The starting design is a helical minibinder of 64 residues that lays its first helix across the strands and loops of the VWFD domain of Bombyx mori hemocytin.

Target: VFCNMTGRTFNTFDGMEYKYDVCFHMLARDNKFDAWLIIVRKNCRLDGCTNELIVMQDDQLIQVKPNMMVTYNNYEYTIEQTKKICFQKNSFDVDRLGNGISITSRKYNFTVLFNKEGDVKIGVLKKHMGGVDGLCGAYDGSLANERRLPDGRVATSIDEFGRSWAKPGVPADACA

Starting design: LTRRERRILMYARLYLALAIDDVRDGKSFSEREFTRIMRKAGASPETIQRDLRKVRKVQAEVAS

The two are predicted to dock like this:
């Protein structure tokens, strides 16, 4: 099953479509064991804004910038260097894919695709049902509960849903 | 580790990585704001001070 963020348009794991402008937001997380998470961070400069992808599992962190340079555990690499390091450490499966990157966790069974345009696609297995939430929705087989907040309540609006998944530490003007 | 402890460690690593990245990118860094965010995430005072020392080391490297 897949979630897509293309521009400001989301298609959730259970098939809800909505629009929301991300800034520093949780797209999907493991809400059962807190073992992995996927975040998008908007980085704005005078010449515009770009998306950066953050993927974590256990003690491993990958950050991908729009130029497709990768920060892996606080050091910067190309995609090809990251693939080699991750293969040797038996961590993420990393590949170049078109103008973007593919990051797969065999341990936790998720895949993230990210491209230069800032689009994100997240794939999870059916066995994750009931154990994932974020802006990609609660994957529980129900559209009624799709807008689940971090505290388990269901949002009454897209704005409440979106704000609930924002992470602290981004100045307001960084995302405008 | 408990679920809560894992979450605290993951968020602490996240914010440290972002702080280091921001410093290397020439952005300003506020130790006060970093401390506030790390406390909110549940990090211990010892962890926060250790991470601040790491960021200060990167700041010194960038300045040289």
């Amino acid at each position: 099953v897949f979630c897509n963020m293309t521009g400001r348009t989301f298609n959730t794991f259970d098939g809800m479509e909505y629009k929301y402008d991300v800034c520093f937001h949780m797209l999907a997380r493991d809400n059962k064991f807190d073992a992995w998470l996927i975040i998008v961070r908007k980085n704005c400069r005078l010449d515009g804004c770009t998306n950066e992808l953050i993927v974590m599992q256990d003690d491993q962190l990958i950050q991908v910038k729009p130029n497709m340079m990768v920060t892996y555990n606080n050091y910067e690499y190309t995609i090809e260097q990251t693939k080699k390091i991750c293969f040797q450490k038996n961590s993420f499966d990393v590949d170049r894919l078109g103008n973007g990157i593919s990051i797969t966790s065999r341990k936790y069974n998720f895949t993230v695709l990210f491209n230069k345009e800032g689009d994100v696609k997240i794939g999870v297995l059916k066995k994750h049902m009931g154990g994932v939430d974020g802006l990609c929705g609660a994957y529980d087989g129900s559209l009624a509960n799709e807008r689940r907040l971090p505290d388990g309540r269901v949002a009454t609006s897209i704005d409440e849903f979106g704000r609930s998944w924002a992470k602290p530490g981004v100045p307001a003007d960084a995302c405008a | 580790l408990t679920r809560r402890e894992r979450r605290i460690l993951m968020y602490a690593r996240l914010y440290l990585a972002l702080a280091i990245d921001d410093v290397r990118d020439g952005k300003s860094f506020s130790e006060r704001e970093f401390t506030r965010i790390m406390r909110k995430a549940g990090a211990s005072p010892e962890t926060i001070q250790r991470d601040l020392r790491k960021v200060r080391k990167v700041q010194a490297e960038v300045a040289s």

At one end of that helix, binder R3 and R7 pair with target D34. In the middle, binder M10, Y11 and L14 cover a hydrophobic patch including target M26, L37, I54 and M56. At the other end, binder D21, D22 and D25 meet target K65, R41 and R45.

All structures and binding effects here are predicted from computer models, not measured. Each mutant is built on and compared with the template, the best design so far.

## Mutant 1

Owing to M10L+I20L+K27Y, the predicted complex weakens greatly. The shorter L10 keeps target L37 and M56 but loses A35 and W36, so methionine's reach may matter. Y27 retains the hydrogen bond to target N43 and rests against R45, while position 20 still only grazes target N74. The starting design remains the template.

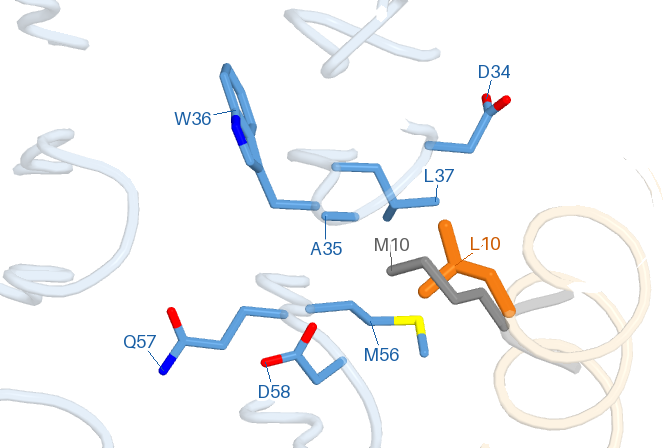
M10L near target A35, W36, L37 and M56, with the old side chain gray, the new one orange and target residues blue. In every panel, a dashed line is a polar contact in that particular model; the text follows the consensus of the predictions, so the two can differ.

## Mutant 2

Upon R3K+D21S, the complex is predicted to form slightly more readily. K3 keeps the salt bridge to target D34. S21 trades a salt bridge with target K65 for a hydrogen bond and removes a negative charge beside target E52, plausibly easing repulsion. Both mutations enter the template.

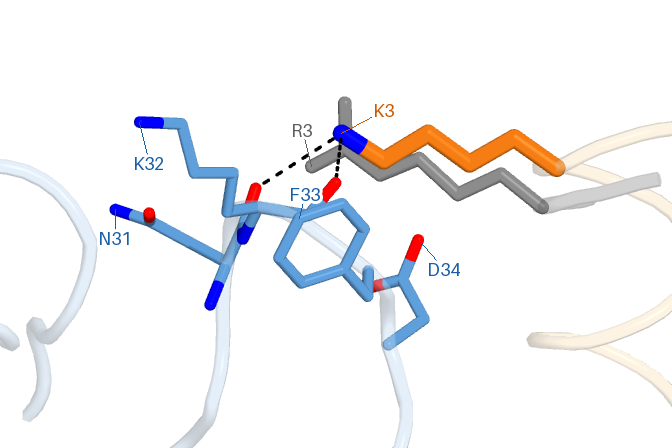
R3K beside target N31, K32, F33 and D34.

## Mutant 3

With L14Y+I37M, computed binding comes out far weaker than for the template. L14 sat against target I39, M56 and P168. The larger tyrosine hydrogen-bonds to the target backbone at F24, W165 and K167, and M37 reaches target P168, but the binder sits differently. The ring may not fit the original arrangement, and neither mutation is kept.

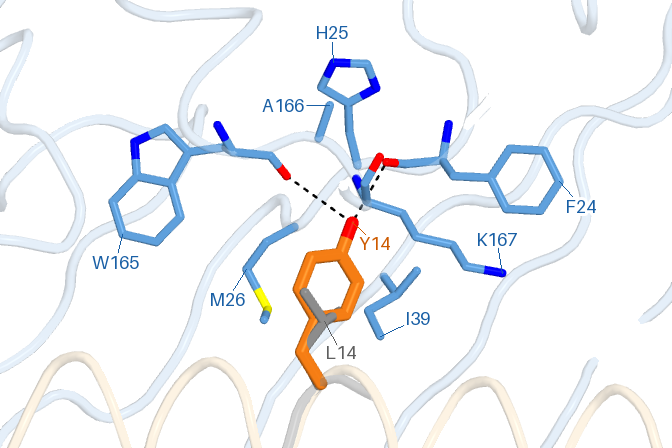
L14Y near target F24, W165 and K167, with the old binder laid onto the new pose.

## Mutant 4

Relative to the template, T2S+Y11F+R13I+K54T seems to slightly favor complex formation in the model. R13 touched only target D59, whereas I13 also meets M56 and L61, probably extending the hydrophobic interface. F11 holds target M26 and L37 without a hydroxyl, and binder positions 2 and 54 make no lasting contact. All four are carried forward.

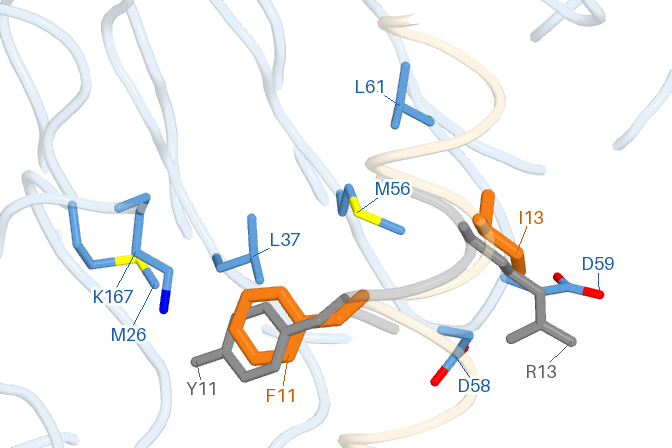
Y11F+R13I among target M26, L37, M56, D59 and L61.

## Mutant 5

For the K3R+R6Y+F11Y+D22Y mutant, predicted binding strength shrinks sharply. In the template, R6 pairs with target D58 and D22 with target R41, salt bridges that tyrosine cannot make. Their loss is a possible cause, but the mutant cannot be placed reliably, so its contacts are unknown. The template stands.

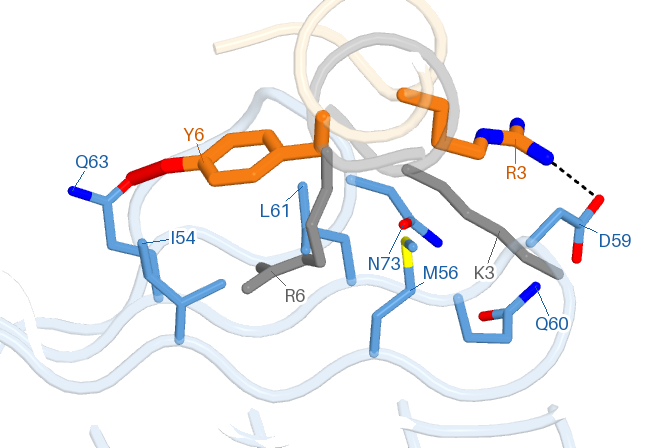
R6Y+K3R with target M56, D59 and L61, the old binder laid onto the new pose.

## Mutant 6

Owing to Y15D+S28P+T35I, the modelled complex weakens. Y15 lay against target F24 and P168 and hydrogen-bonded to the latter's backbone. D15 offers a salt bridge to target K167 instead, apparently a poor exchange. P28 and I35 make no stable target contact, though they could affect the binder's fold. None is kept.

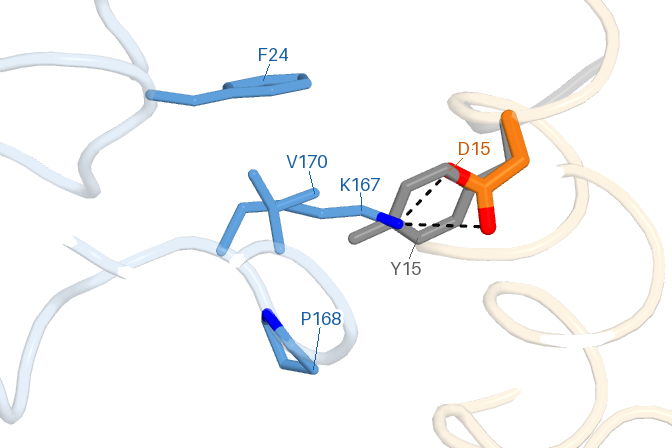
Y15D near target F24, K167 and P168.

## Mutant 7

Upon F11E+Y15I+L18S, the complex is expected to form far less readily. F11 covered target M26 and L37, and L18 lay against target F24, R41 and I54. The binder now shifts, with E11 and I15 on target P168 and S18 by target F24 and K167. Making two nonpolar interface residues polar probably unseats the helix. The template is unchanged.

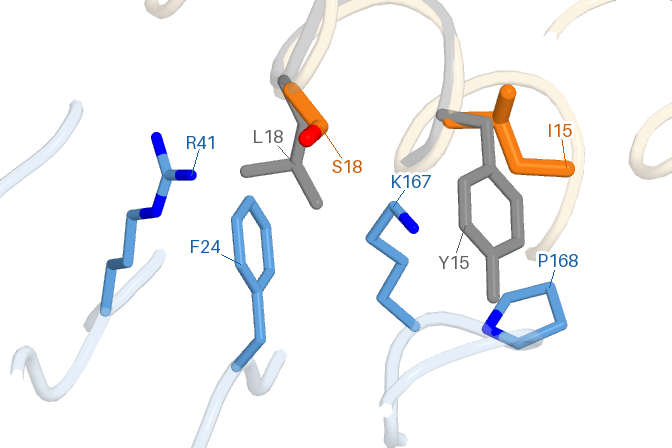
L18S+Y15I near target F24, K167 and P168, with the old binder laid onto the new pose.

## Mutant 8

With K3R+I13R+Y15N+T47V, predicted binding comes out much weaker than for the template. R3 and R13 form salt bridges to target D34 and D59, but position 13 gives up target M56 and L61. N15 loses tyrosine's contacts and merely brushes target K167, while V47 has no steady partner. The new charge pairs seemingly cannot repay the lost packing, and the mutant is dropped.

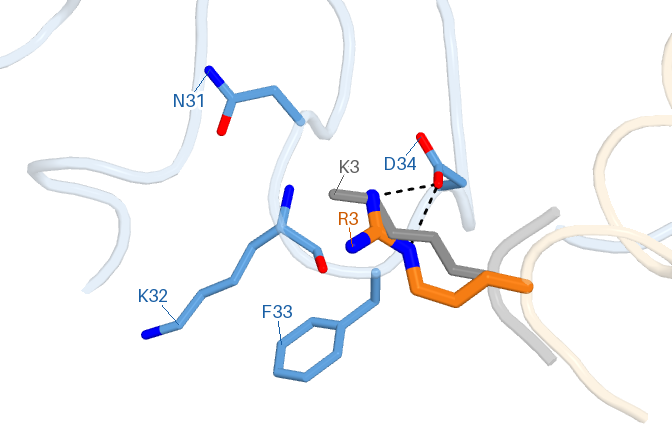
K3R beside target K32, F33 and D34.

## Mutant 9

Relative to the template, I13H+L14F+D25R+F29Y seems to strongly disfavor the modelled complex. Rings replace aliphatic side chains that together covered target I54, M56 and L61, and D25R reverses a charge that paired with target K65. Binder F29 had no steady contact. Crowding or repulsion could be responsible, but no dependable structure emerges to tell. The template stays.

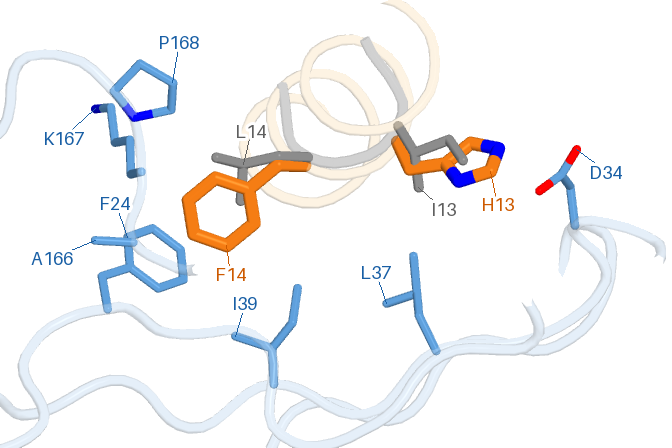
L14F+I13H with target F24, L37 and I39, the old binder laid onto the new pose.

## Mutant 10

For the A17G+L18V+K40V mutant, computed binding strength grows slightly. G17 exchanges contact with target L61 for a backbone hydrogen bond to target Q63. V18 keeps target R41 but loses F24 and I54, and V40 makes no regular contact. Smaller side chains may let the helix settle differently, though the contacts do not clearly explain the gain. This becomes the template.

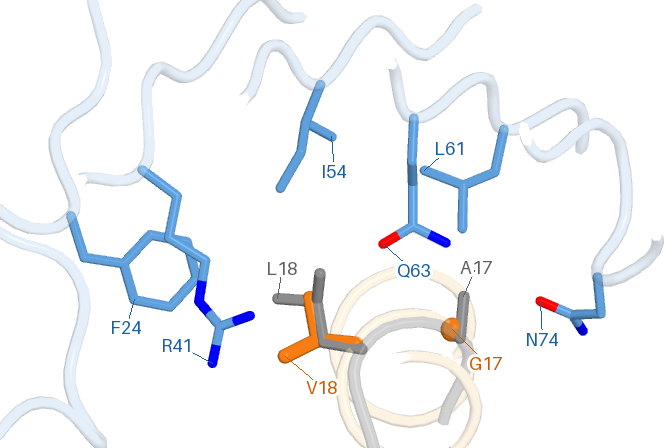
L18V+A17G among target F24, R41, L61 and Q63.

## Mutant 11

Owing to Y15N+I37Q+A41V, the predicted complex strengthens slightly. Tyrosine's packing against target F24 and P168 goes, but N15 and Q37 both hydrogen-bond to target K167. Q37 retains contact with target G169, and V41 skims target P168. Y15N also appeared in mutant 8, so its value may depend on its neighbors, such as a second amide reaching the same lysine. All three are kept.

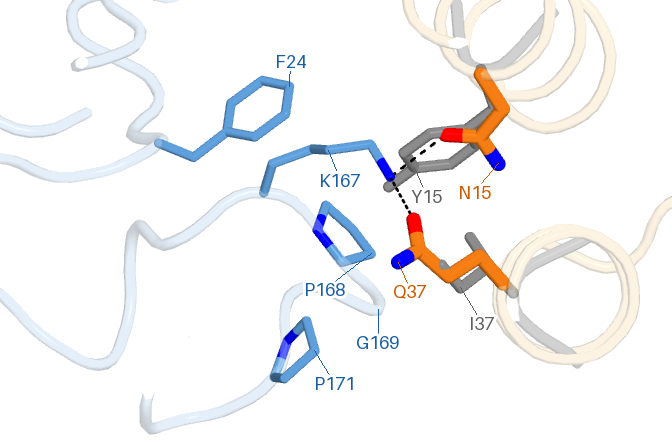
I37Q+Y15N around target K167, P168 and G169.

## Mutant 12

Upon R7N+R24S+K27S+R36L, the complex is predicted to form much less readily. In the template, R7 leans on target D34, while R24, K27 and R36 hydrogen-bond to target N74, N43 and G169, respectively. Shorter, uncharged replacements may lose these peripheral anchors, although the mutant's placement is too uncertain to confirm it. None is retained.

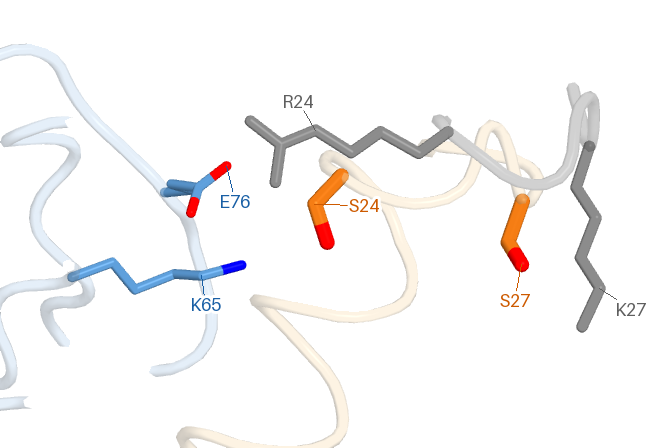
R24S+K27S with target K65 and E76, the old binder laid onto the new pose.

## Mutant 13

With N15E+V18I+Q37T, modelled binding comes out weaker than for the template. E15 forms a salt bridge to target K167, and I18 touches that lysine as well as target F24. The shorter T37, however, loses glutamine's hold on target K167 and G169. The two neutral amides appear to suit this loop better, and they stay in the template.

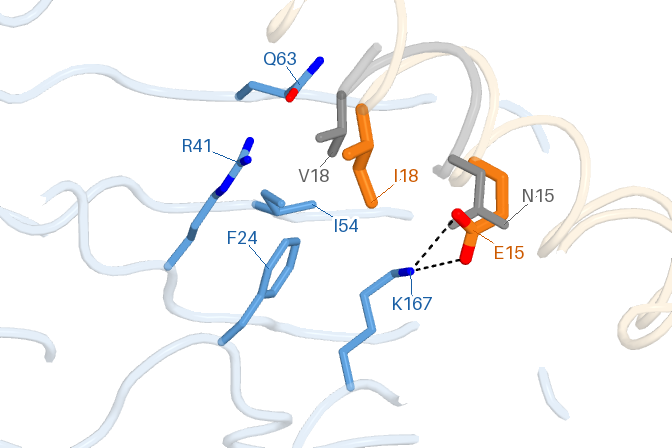
V18I+N15E near target F24, R41 and K167.

## Mutant 14

Relative to the template, L9R+T54I+V55I seems to leave predicted complex formation about unaffected. R9 gains a salt bridge to target D59 where leucine had no steady partner, and binder I54 and I55, in the third helix, do not engage the target. A charge pair at the rim may add little because water competes for both partners. The template is retained.

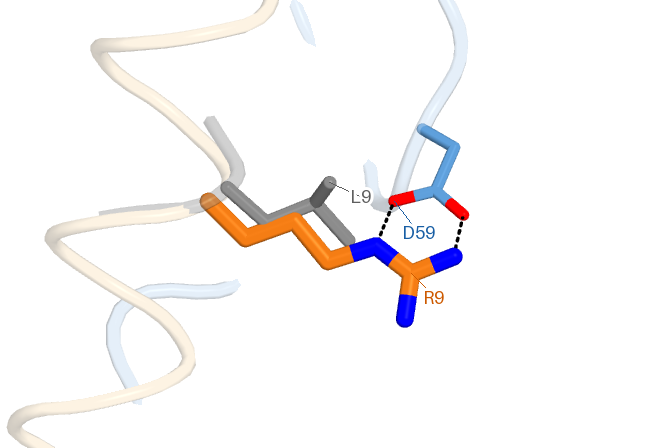
L9R beside target D59.

## Mutant 15

For the N15D+I20Y+E33M mutant, expected binding strength shrinks greatly. N15 hydrogen-bonded to target K167, I20 rested on target N74, and E33 only grazed target G169 and P171. An acid at position 15 again accompanies a loss, but without a trustworthy pose its effect cannot be separated from the bulk of Y20 or the charge removed at 33. The mutant is set aside.

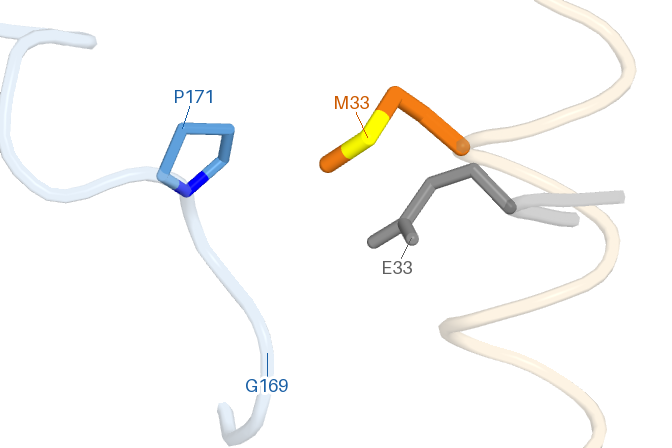
E33M near target G169 and P171.

## Mutant 16

Owing to S21D+K27Y, the computed complex weakens. D21 regains the salt bridge to target K65 and hydrogen-bonds to target T71, but returns a negative charge to the vicinity of target E52. Y27 swaps a hydrogen bond to target N43 for contacts with R45. Repulsion at position 21 would agree with mutant 2, though either mutation could be responsible. Neither is kept.

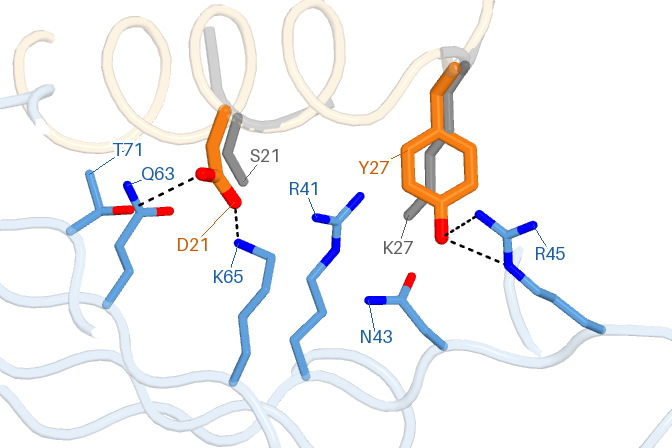
S21D+K27Y among target N43, R45, K65 and T71.

## The final design

The best design is mutant 11, which also carries the mutations of mutants 2, 4 and 10. Each step is slight, yet its predicted binding is far better than the starting design's.

Final sequence: LSKRERRILMFAILNLGVAISDVRDGKSFSEREFTRQMRVVGASPETIQRDLRTVRKVQAEVAS

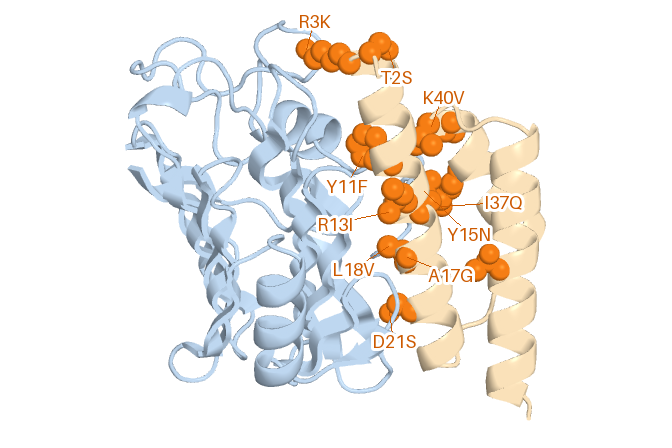
The final complex, with the target pale blue, the binder pale orange and side chains that differ from the start as orange spheres.

## What this target wants

Because every mutant combines mutations, preferences at single positions are inferences. The predictions favor a nonpolar center on the first helix: binder M10, F11, I13 and L14, covering target M26, W36, L37, I54 and M56. Small residues follow at binder positions 17 and 18, then a neutral serine at 21 that reaches target K65 without repelling E52.

Around this center, the favored design uses polar anchors. Binder K3, R6 and R7 hold the target loop from N31 to D34, binder D22 and D25 pair with target R41 and K65, and the amides N15 and Q37 share target K167. Long basic side chains at binder positions 24, 27 and 36 add hydrogen bonds at the edges.

The predictions disfavor combinations that put an aromatic ring at binder position 14 or 27, a charge at 11 or 13, or an acid at 15, or that strip several charged anchors together. They give little reason to trade existing packing or hydrogen bonds for a new salt bridge.